# Single mutations in a nanobody against the DUF4833 domain-containing protein of Perkinsus olseni

The target is the DUF4833 domain-containing protein from Perkinsus olseni, and the binder is a nanobody of 115 residues. Structures and binding effects alike are computed: a structure prediction model scores each modelled interface, and nothing here is measured. Residues are numbered sequentially along each chain, not by an antibody scheme.

Target sequence: MSALKVFEAAPDATGFDNSQPVSLHNMIPAPYDSPALISRQQRLYDQNAMVFIITRNKNDNTVCYRAKFSSPGVFDKEQPIEAYWMDFVKYKDPEMSEEKCRSDLIWIEKKMAYGISATPTSTPNRLKLHLVALPSRDVFLTVDKDGRPRAETQYKGKTVYLLRIYVEAKENLIGVPTVKWVNVHCLDPETGREIVEKIKP

Starting nanobody sequence: EVQLVESGGGLVQAGESLRLSCAASGSIDGAELAGWYRQPPGKQREGVAAINRYGSTLYAESVKGRFAISKANAKNTVYLQMNSLRPEDTAVYYCKVQFLKDSYWGQGTQVTVSS

Co-folded model of the target and the binder:
């Protein structure tokens, strides 16, 4: 498993020394994901610019949200964040290069499902994200103290970092899959603990 | 083994209206995208209208203002209201439901608009 480039988190409740970088290896995988898929998704987070992903059970395809920088720590003015597929269903070999697996969203997907844009705020290098997959949620793109891009949002009055939106669906023998939950996985930067918010569709 | 069934096509005169229905054999509440595509005679299939899980809609420029997509999640059905039909709207119309890259297509329903 590759070393992960993560921001340092606040100490956990046990008083553990947090002088070491927080690893994305601690990201809790969704139930029933295969070890190969978990490994592929963890390698996405090994890239410093990866902010969050959208996934579901029983379909390995992944939507990636990657920050773009014009210089170290400074978001690109024209396209500070991009969204694209990792087509892990088509490219089943877990060792296939990420460049090969990547494909663009088609324009309908951008507009209606997985697109993202950003607008400036009054704070330099802090951008309000407009995520089609989660349109009612205030999410802000910022850079943490280690230079890693983060999607900040609020959970019960607390600032947390969005890591994954996981769609939990029940497959039907004779019909279209039924979505049971949309699980919003966030990192609490003060404790280093994962928070999962379940949303009924 | 058809998971989506379109209905409501037919032959109509220019200026008239039709309503297409797409009945799904399972829940569409969580589908990230549902939509209608059409294949005119001798042309490639093209997108017509889409609706997402939040109810936001998108239309091809050629149908904007004339067509309206909607869905009834309780009935697992997607609709396309087609008003002010033109001969150029003649095509086989296909329903699609999408979960990430998993796509489910109907068999198609013919719409023919005579001048």
């Amino acid at each position: 498993m590759s070393a992960l480039k993560v921001f340092e988190a606040a100490p956990d409740a046990t008083g553990f020394d947090n002088s070491q970088p927080v690893s994305l290896h601690n990201m809790i995988p969704a139930p029933y994901d295969s070890p190969a898929l978990i490994s592929r998704q963890q390698r996405l987070y090994d890239q410093n610019a990866m902010v969050f992903i959208i996934t579901r059970n029983k379909n390995d395809n992944t939507v990636c949200y990657r920050a773009k920088f014009s210089s170290p720590g400074v978001f690109d003015k024209e396209q500070p964040i991009e969204a694209y597929w990792m087509d892990f269903v088509k490219y089943k070999d877990p060792e296939m290069s990420e460049e090969k697996c990547r494909s663009d969203l088609i324009w309908i997907e951008k507009k209606m499902a997985y697109g993202i844009s950003a607008t400036p705020t009054s704070t330099p290098n802090r951008l309000k994200l407009h995520l089609v997959a989660l349109p009612s949620r205030d999410v802000f793109l910022t850079v943490d103290k280690d230079g890693r891009p983060r999607a900040e949002t609020q959970y019960k009055g607390k600032t947390v970092y969005l890591l994954r939106i996981y769609v939990e669906a029940k497959e039907n023998l004779i019909g279209v899959p039924t979505v049971k939950w949309v699980n919003v996985h966030c990192l609490d930067p003060e404790t280093g603990r994962e928070i999962v918010e379940k949303i009924k569709p | 083994e058809v998971q989506l069934v379109e209905s409501g096509g037919g032959l109509v005169q220019a200026g008239e209206s039709l309503r297409l229905s797409c009945a799904a054999s399972g829940s569409i509440d969580g589908a990230e995208l549902a939509g209608w595509y059409r294949q005119p005679p001798g042309k490639q299939r093209e997108g017509v209208a889409a609706i997402n899980r939040y109810g936001s809609t998108l239309y091809a420029e050629s149908v904007k203002g004339r067509f309206a997509i909607s869905k009834a999640n309780a009935k697992n059905t997607v609709y396309l209201q087609m008003n002010s039909l033109r001969p150029e709207d003649t095509a086989v119309y296909y329903c699609k439901v999408q979960f990430l890259k998993d796509s489910y297509w109907g068999q198609g329903t013919q719409v023919t608009v005579s001048s």

## The site and the starting interface

The modelled site centres on a target helix that includes W107, I108, E109, K111, M112 and Y114. Beside it lie strand residues T55, R56 and W85, the loop residues N59, N61 and D87, and a further patch around V176, P177 and V179.

In the starting design, CDR1 and CDR2 of the nanobody cover the helix. L33 and L58 rest against its nonpolar side chains, while the side chain of N52 hydrogen-bonds to the backbone of the target's M112. CDR3 reaches the strands and loops: L100 sits among T55, R56, W85 and Y114, K101 forms a salt bridge with D87, and D102 forms one with R56. F99 and Y104 cover the V176 and P177 patch.

Each mutant below carries one mutation and is compared with the best design so far, which at first is the starting design.

## Y to M at position 54

Y54, in CDR2, hydrogen-bonds through its side chain to the backbone of the target's A133 and lies against P135. Bearing the Y to M mutation, the binder is predicted to bind the target less strongly, and the starting design remains the best. The model does not place M54 with confidence, so its new contacts cannot be read. M has neither the hydroxyl nor the aromatic ring of Y, which probably weakens the hold on this loop.

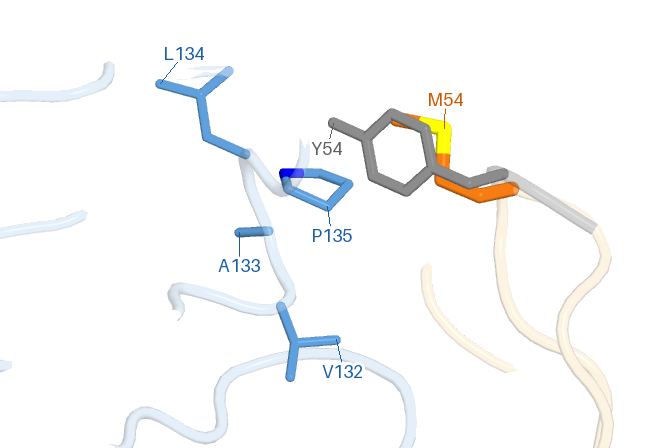
Close-up of Y to M at position 54, with the old side chain in gray, the new one in orange and the target's V132, A133, L134 and P135 in blue. The close-ups each come from a single predicted structure, whose polar contacts are dashed; a bond that most other predictions lack is treated as absent in the text.

## Y to F at position 104

Y104, in CDR3, lies against the target's V176 and P177. The mutation to F removes only the hydroxyl. The predicted affinity of the mutant goes down, and the best design so far is unchanged. The position of F104 is uncertain in the model. Y104 makes no recorded hydrogen bond to the target, and F keeps the ring, so the contacts do not explain the loss.

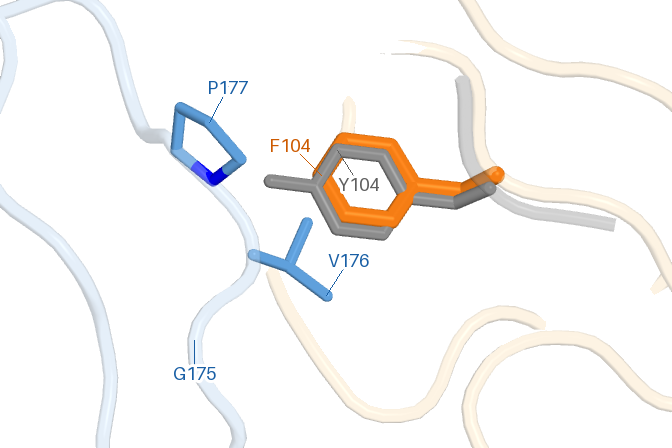
Close-up of Y to F at position 104, with the target's G175, V176 and P177.

## Q to Y at position 98

Q98, in CDR3, hydrogen-bonds to the target's E109 on the helix. Y replaces its amide with a larger aromatic side chain. The predicted grip of the Q to Y mutant on the target loosens, so Q98 stays. No reliable placement emerges for Y98. The extra bulk may be hard to fit beside E109, though this is only an inference.

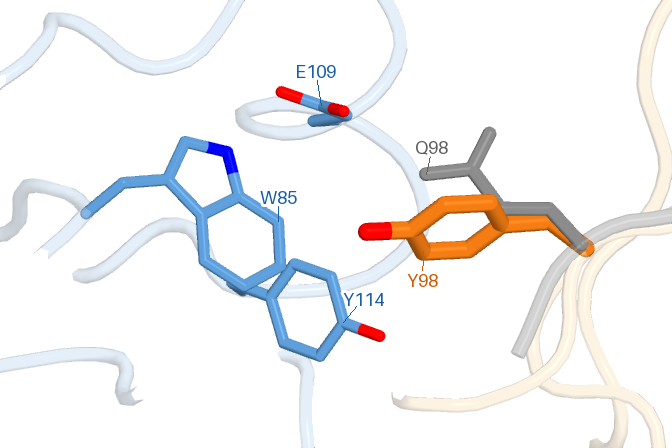
Close-up of Q to Y at position 98, the mutant laid onto the earlier design's pose, with the target's W85, E109 and Y114.

## T to G at position 57

T57, in CDR2, makes only a marginal contact with the target's M112. G removes the side chain altogether. The effect of T to G on binding, judged against the best design so far, is predicted to be a reduction, and T57 is kept. The model is unsure where G57 sits. So slight a contact does not account for the result; G also makes a backbone more flexible, which may matter here.

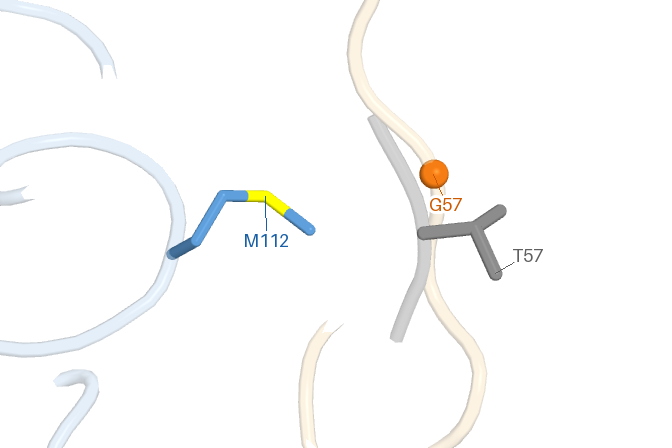
Close-up of T to G at position 57, with the target's M112.

## R to Y at position 53

R53, in CDR2, sits at the edge of the interface, just within reach of the target's A133 and V182. Y exchanges its positive charge for a neutral aromatic ring. The mutant with Y53 is predicted to be a weaker hit than the best design so far, which keeps R53. The modelled position of Y53 is not dependable, and the faint contacts of R53 do not explain the loss.

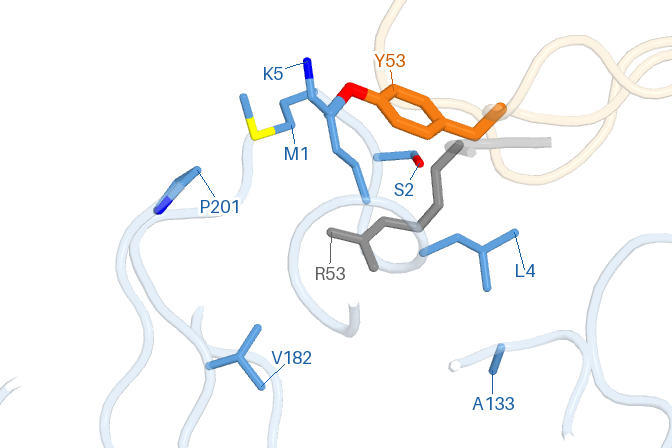
Close-up of R to Y at position 53, with the target's A133, V182, P201 and the nearby N-terminal residues M1, S2, L4 and K5.

## L to W at position 58

L58, in CDR2, nestles against the target helix at W107, I108, K111 and M112. W is also largely nonpolar but much bigger. Bearing the L to W mutation, the binder is predicted to bind the target less strongly, and L58 stays. The model gives no trustworthy position for W58. Since nonpolar character is largely kept, the likelier problem is size.

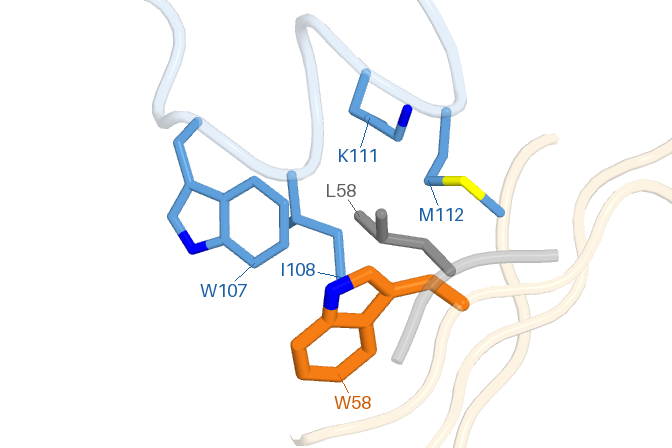
Close-up of L to W at position 58, with the target's W107, I108, K111 and M112.

## L to G at position 33

L33, in CDR1, contacts the target's I108 and M112. G leaves no side chain to meet them. The predicted affinity of the mutant goes down, and L33 is retained. G33 is not confidently modelled at the interface. Losing nonpolar surface opposite two nonpolar target residues is a plausible cause.

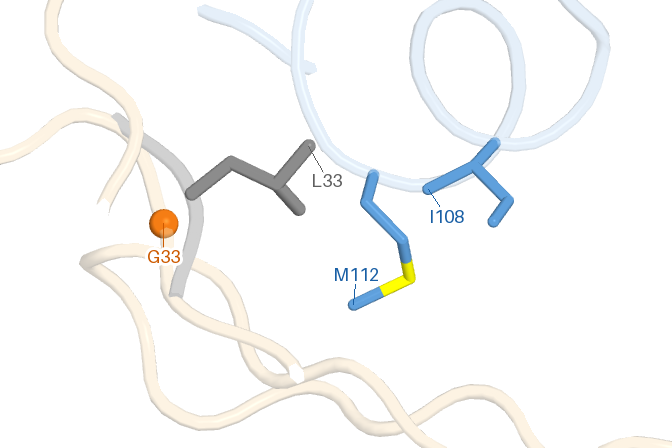
Close-up of L to G at position 33, the mutant laid onto the earlier design's pose, with the target's I108 and M112.

## A to W at position 50

A50, in CDR2, is small and only grazes the target's I108 and M112. W puts a large aromatic side chain in its place. The predicted grip of the A to W mutant on the target tightens greatly, and this mutant becomes the best design so far, with W50 carried forward. W50 now rests against W107 and I108, probably burying more nonpolar surface on the helix. Elsewhere, L100 gains contact with N59 but loses T55, and the hydrogen bond from S25 to the backbone of I174 disappears.

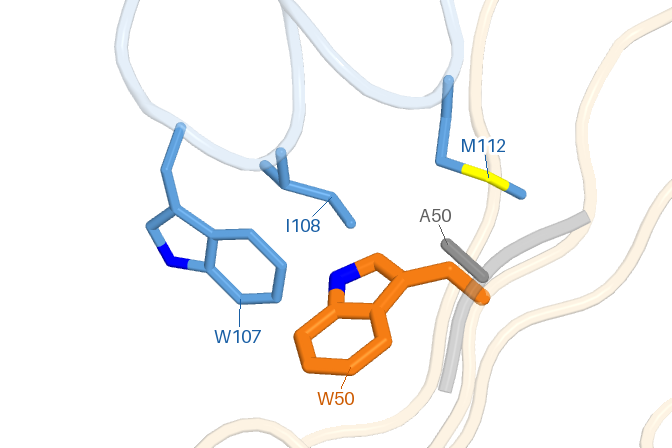
Close-up of A to W at position 50, with the target's W107, I108 and M112.

## N to F at position 52

N52, in CDR2, uses its side chain to hydrogen-bond to the backbone of the target's M112, and also touches that residue. F is aromatic and cannot make such a side-chain hydrogen bond. The effect of N to F on binding, judged against the best design so far, is predicted to be a large reduction, so N52 stays. The placement of F52 is too uncertain to interpret. The lost hydrogen bond is a reasonable explanation.

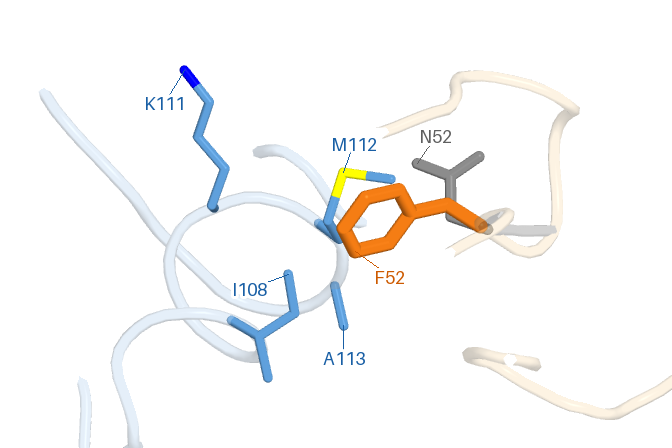
Close-up of N to F at position 52, the mutant laid onto the earlier design's pose, with the target's I108, K111, M112 and A113.

## L to R at position 100

L100, in CDR3, touches the target's R56, N59, W85 and Y114, and its backbone hydrogen-bonds to Y114. R brings a long, positively charged side chain. The mutant with R100 is predicted to be a far weaker hit than the best design so far, which keeps L100. The model cannot settle on a position for R100. Placing a positive charge near the target's own R56 is likely to be unfavorable.

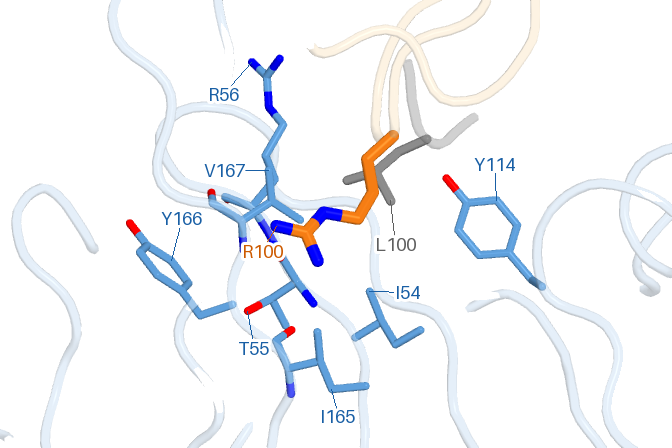
Close-up of L to R at position 100, the mutant laid onto the earlier design's pose, with the target's I54, T55, R56, Y114, I165, Y166 and V167.

## S to R at position 27

S27, in CDR1, lies against the target's T178. R is longer and positively charged. Bearing the S to R mutation, the binder is predicted to bind the target with about the same strength, and the best design so far keeps S27. R27 still touches T178 and adds a hydrogen bond from its backbone, while V2 gains contact with G175. These additions bring no predicted benefit, perhaps because the new side chain itself reaches no further target residue.

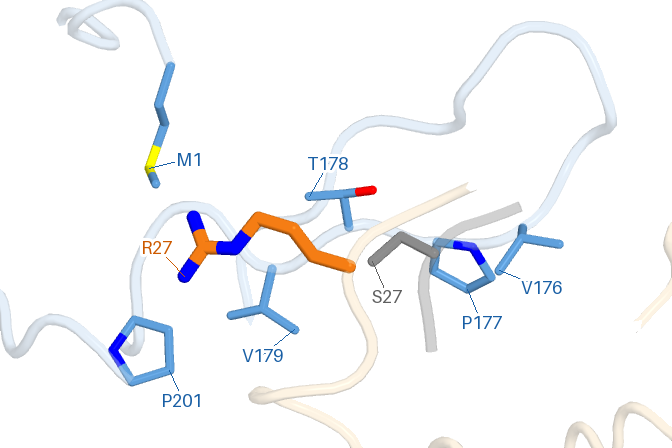
Close-up of S to R at position 27, with the target's M1, V176, P177, T178, V179 and P201.

## W to Y at position 50

W50, carried forward from the earlier mutation, contacts the target's W107 and I108. Y is also aromatic, but smaller and more polar. The predicted affinity of the mutant goes sharply down, and W50 stays. Y50 has no well-defined modelled position. An aromatic ring alone is evidently not enough in the model; the larger surface of W probably matters.

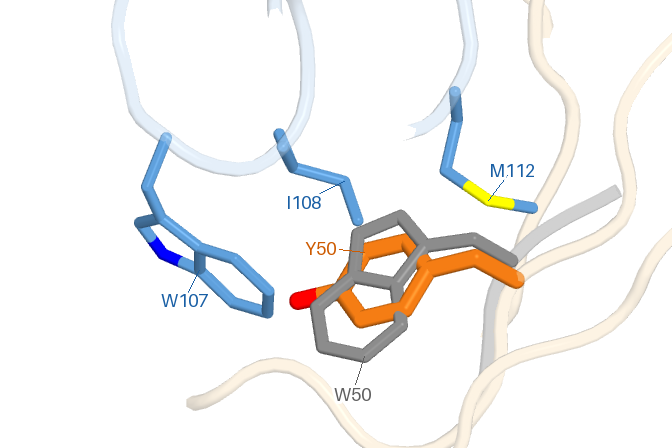
Close-up of W to Y at position 50, with the target's W107, I108 and M112.

## L to G at position 58

L58 now contacts the target's W107, K111 and M112. G removes its side chain. The predicted grip of the L to G mutant on the target loosens greatly, so L58 is kept. The model leaves G58 poorly defined. The loss of nonpolar contact with the helix is the likely reason.

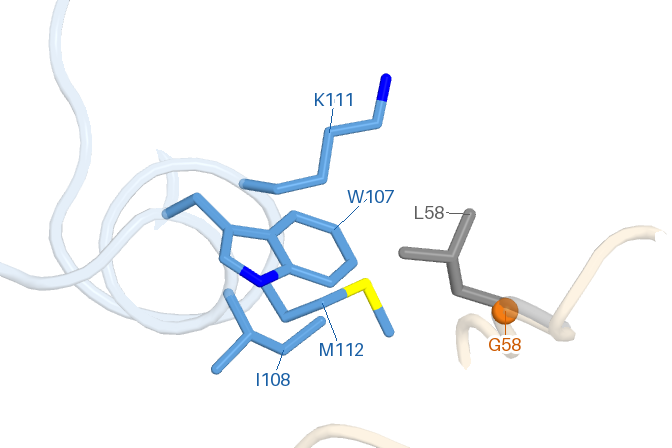
Close-up of L to G at position 58, the mutant laid onto the earlier design's pose, with the target's W107, I108, K111 and M112.

## L to Y at position 58

The same L58 is next replaced by Y, which is larger, aromatic and carries a hydroxyl. The effect of L to Y on binding, judged against the best design so far, is predicted to be a reduction, and L58 again stays. Here the model does show the new contacts: Y58 keeps W107, K111 and M112 and adds I108. L100 loses N59, while K101 gains a hydrogen bond to S103 within the nanobody. The contacts do not explain the loss, a reminder that touching more residues need not mean tighter predicted binding.

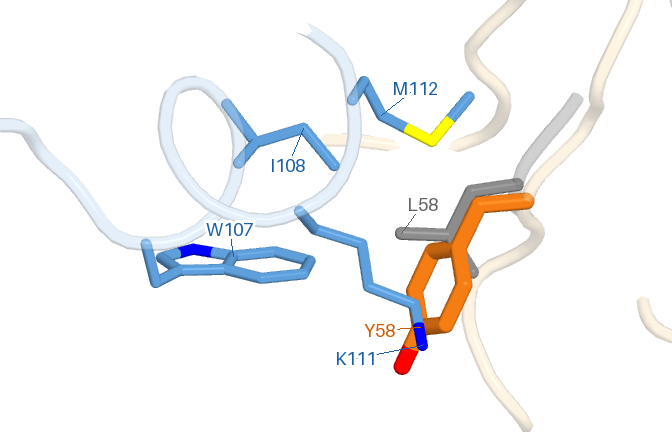
Close-up of L to Y at position 58, with the target's W107, I108, K111 and M112.

## E to I at position 32

E32, in CDR1, lies against the target's Y114. I exchanges its negative charge for a nonpolar, branched side chain. The mutant with I32 is predicted to be a stronger hit than the best design so far; it takes over that place, and I32 is carried forward with W50. I32 touches A113 as well as Y114, a setting that probably suits a nonpolar side chain better than a charged one. Y104 also regains V176 and P177, and Q3 regains G175, while V2 loses V176 and L100 loses N59.

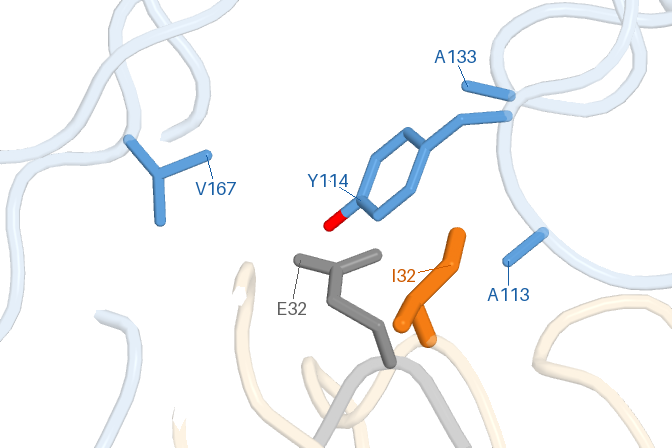
Close-up of E to I at position 32, with the target's A113, Y114, A133 and V167.

## Y to R at position 54

Y54 still hydrogen-bonds through its side chain to the backbone of the target's A133, and it touches A133 and P135. R can hydrogen-bond too, but it is charged and has no aromatic ring. Bearing the Y to R mutation, the binder is predicted to bind the target far less strongly, so Y54 stays. R54 is not placed reliably. The missing ring, the added charge or both may be responsible.

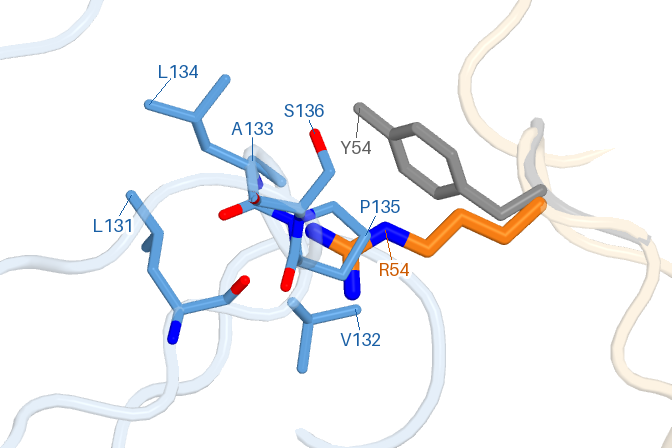
Close-up of Y to R at position 54, the mutant laid onto the earlier design's pose, with the target's L131, V132, A133, L134, P135 and S136.

## L to F at position 100

L100 touches the target's R56, N61 and W85, and its backbone hydrogen-bonds to Y114. F stays nonpolar but is larger and aromatic. The predicted affinity of the mutant goes sharply up, and it becomes the best design so far, with F100 joining W50 and I32. F100 reaches I54, T55, R56, N59, N61 and W85, although the backbone hydrogen bond to Y114 is no longer seen. The broader contact of the larger side chain probably outweighs that loss. L58 also loses contact with K111.

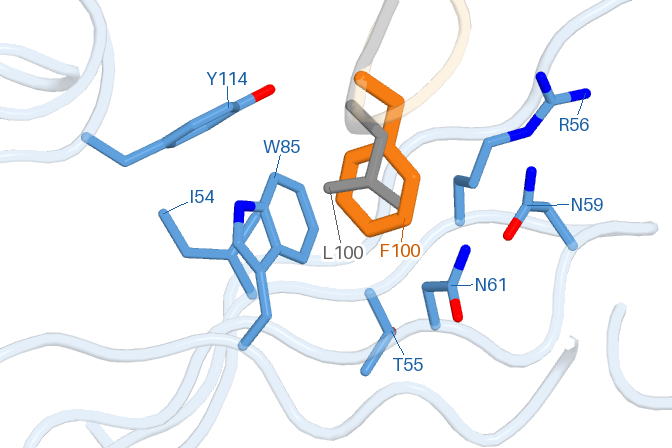
Close-up of L to F at position 100, with the target's I54, T55, R56, N59, N61, W85 and Y114.

## K to N at position 101

K101, in CDR3, forms a salt bridge with the target's D87 and lies against N61 and W85. N is shorter and uncharged. The predicted grip of the K to N mutant on the target loosens greatly, and K101 is retained. The model is not confident about N101. Without a positive charge, the salt bridge to D87 cannot form, which is a likely cause.

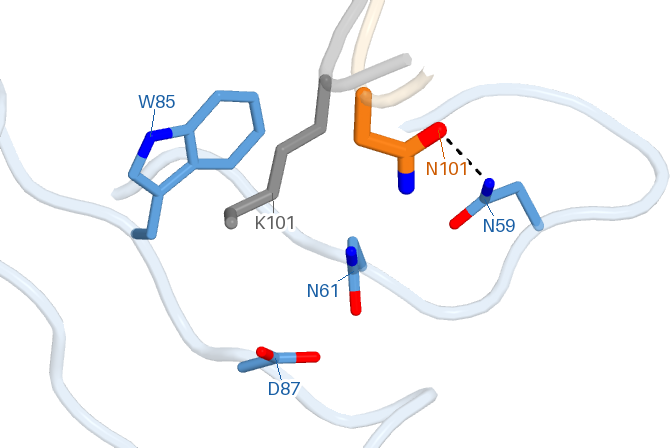
Close-up of K to N at position 101, with the target's N59, N61, W85 and D87.

## The final design

The overall best design carries three mutations relative to the start: A to W at position 50, E to I at position 32 and L to F at position 100. It is predicted to bind far more strongly than the starting design, and its interface is modelled with confidence.

Final nanobody sequence: EVQLVESGGGLVQAGESLRLSCAASGSIDGAILAGWYRQPPGKQREGVAWINRYGSTLYAESVKGRFAISKANAKNTVYLQMNSLRPEDTAVYYCKVQFFKDSYWGQGTQVTVSS

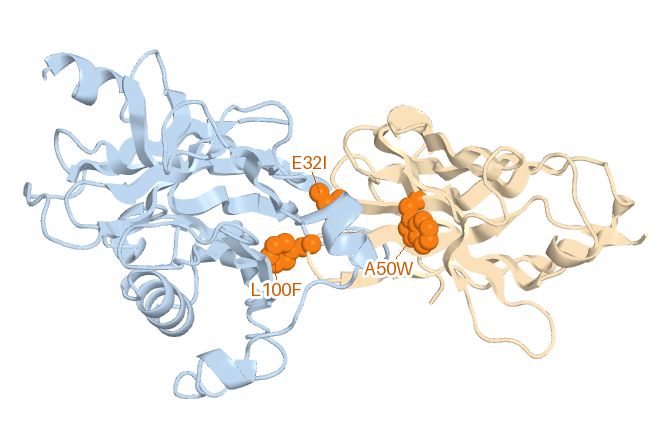
The whole final complex, with the target in pale blue, the nanobody in pale orange and the side chains that differ from the start as orange spheres.

## What this target wants from a binder

The predictions favor nonpolar side chains of well-chosen size against the target helix. Position 50 favors W: both A and Y score far below it. Position 58 favors L, since G, W and Y are all predicted to be worse, which suggests a need for nonpolar bulk, but not too much. Position 33 favors L over G, and position 32 favors I over E beside A113 and Y114.

Around R56, N61 and W85, position 100 favors a large nonpolar side chain. F is predicted to be far better than L, and R far worse than L.

Some positions appear to need specific polar chemistry. N52 pairs with the backbone of M112, and K101 with the charge of D87; the one replacement tried at each is predicted to be much worse. Y54 outscores both M and R, so its ring and hydroxyl together seem to suit the loop at A133 and P135. Q98 is favored over Y opposite E109.

Other preferences are clear in outcome but not in cause: Y104 over F, T57 over G and R53 over Y. Position 27 seems tolerant, at least of R. F99, V97 and D102 also contact the target in the final model, but they are never varied, so their importance remains open.

What the predictions advise against is emptying the nonpolar positions with G, placing a positive charge near R56, and giving up the polar partners of M112 and D87. They also caution against judging a mutation by its number of contacts: Y58 gains one and is still predicted to bind less strongly.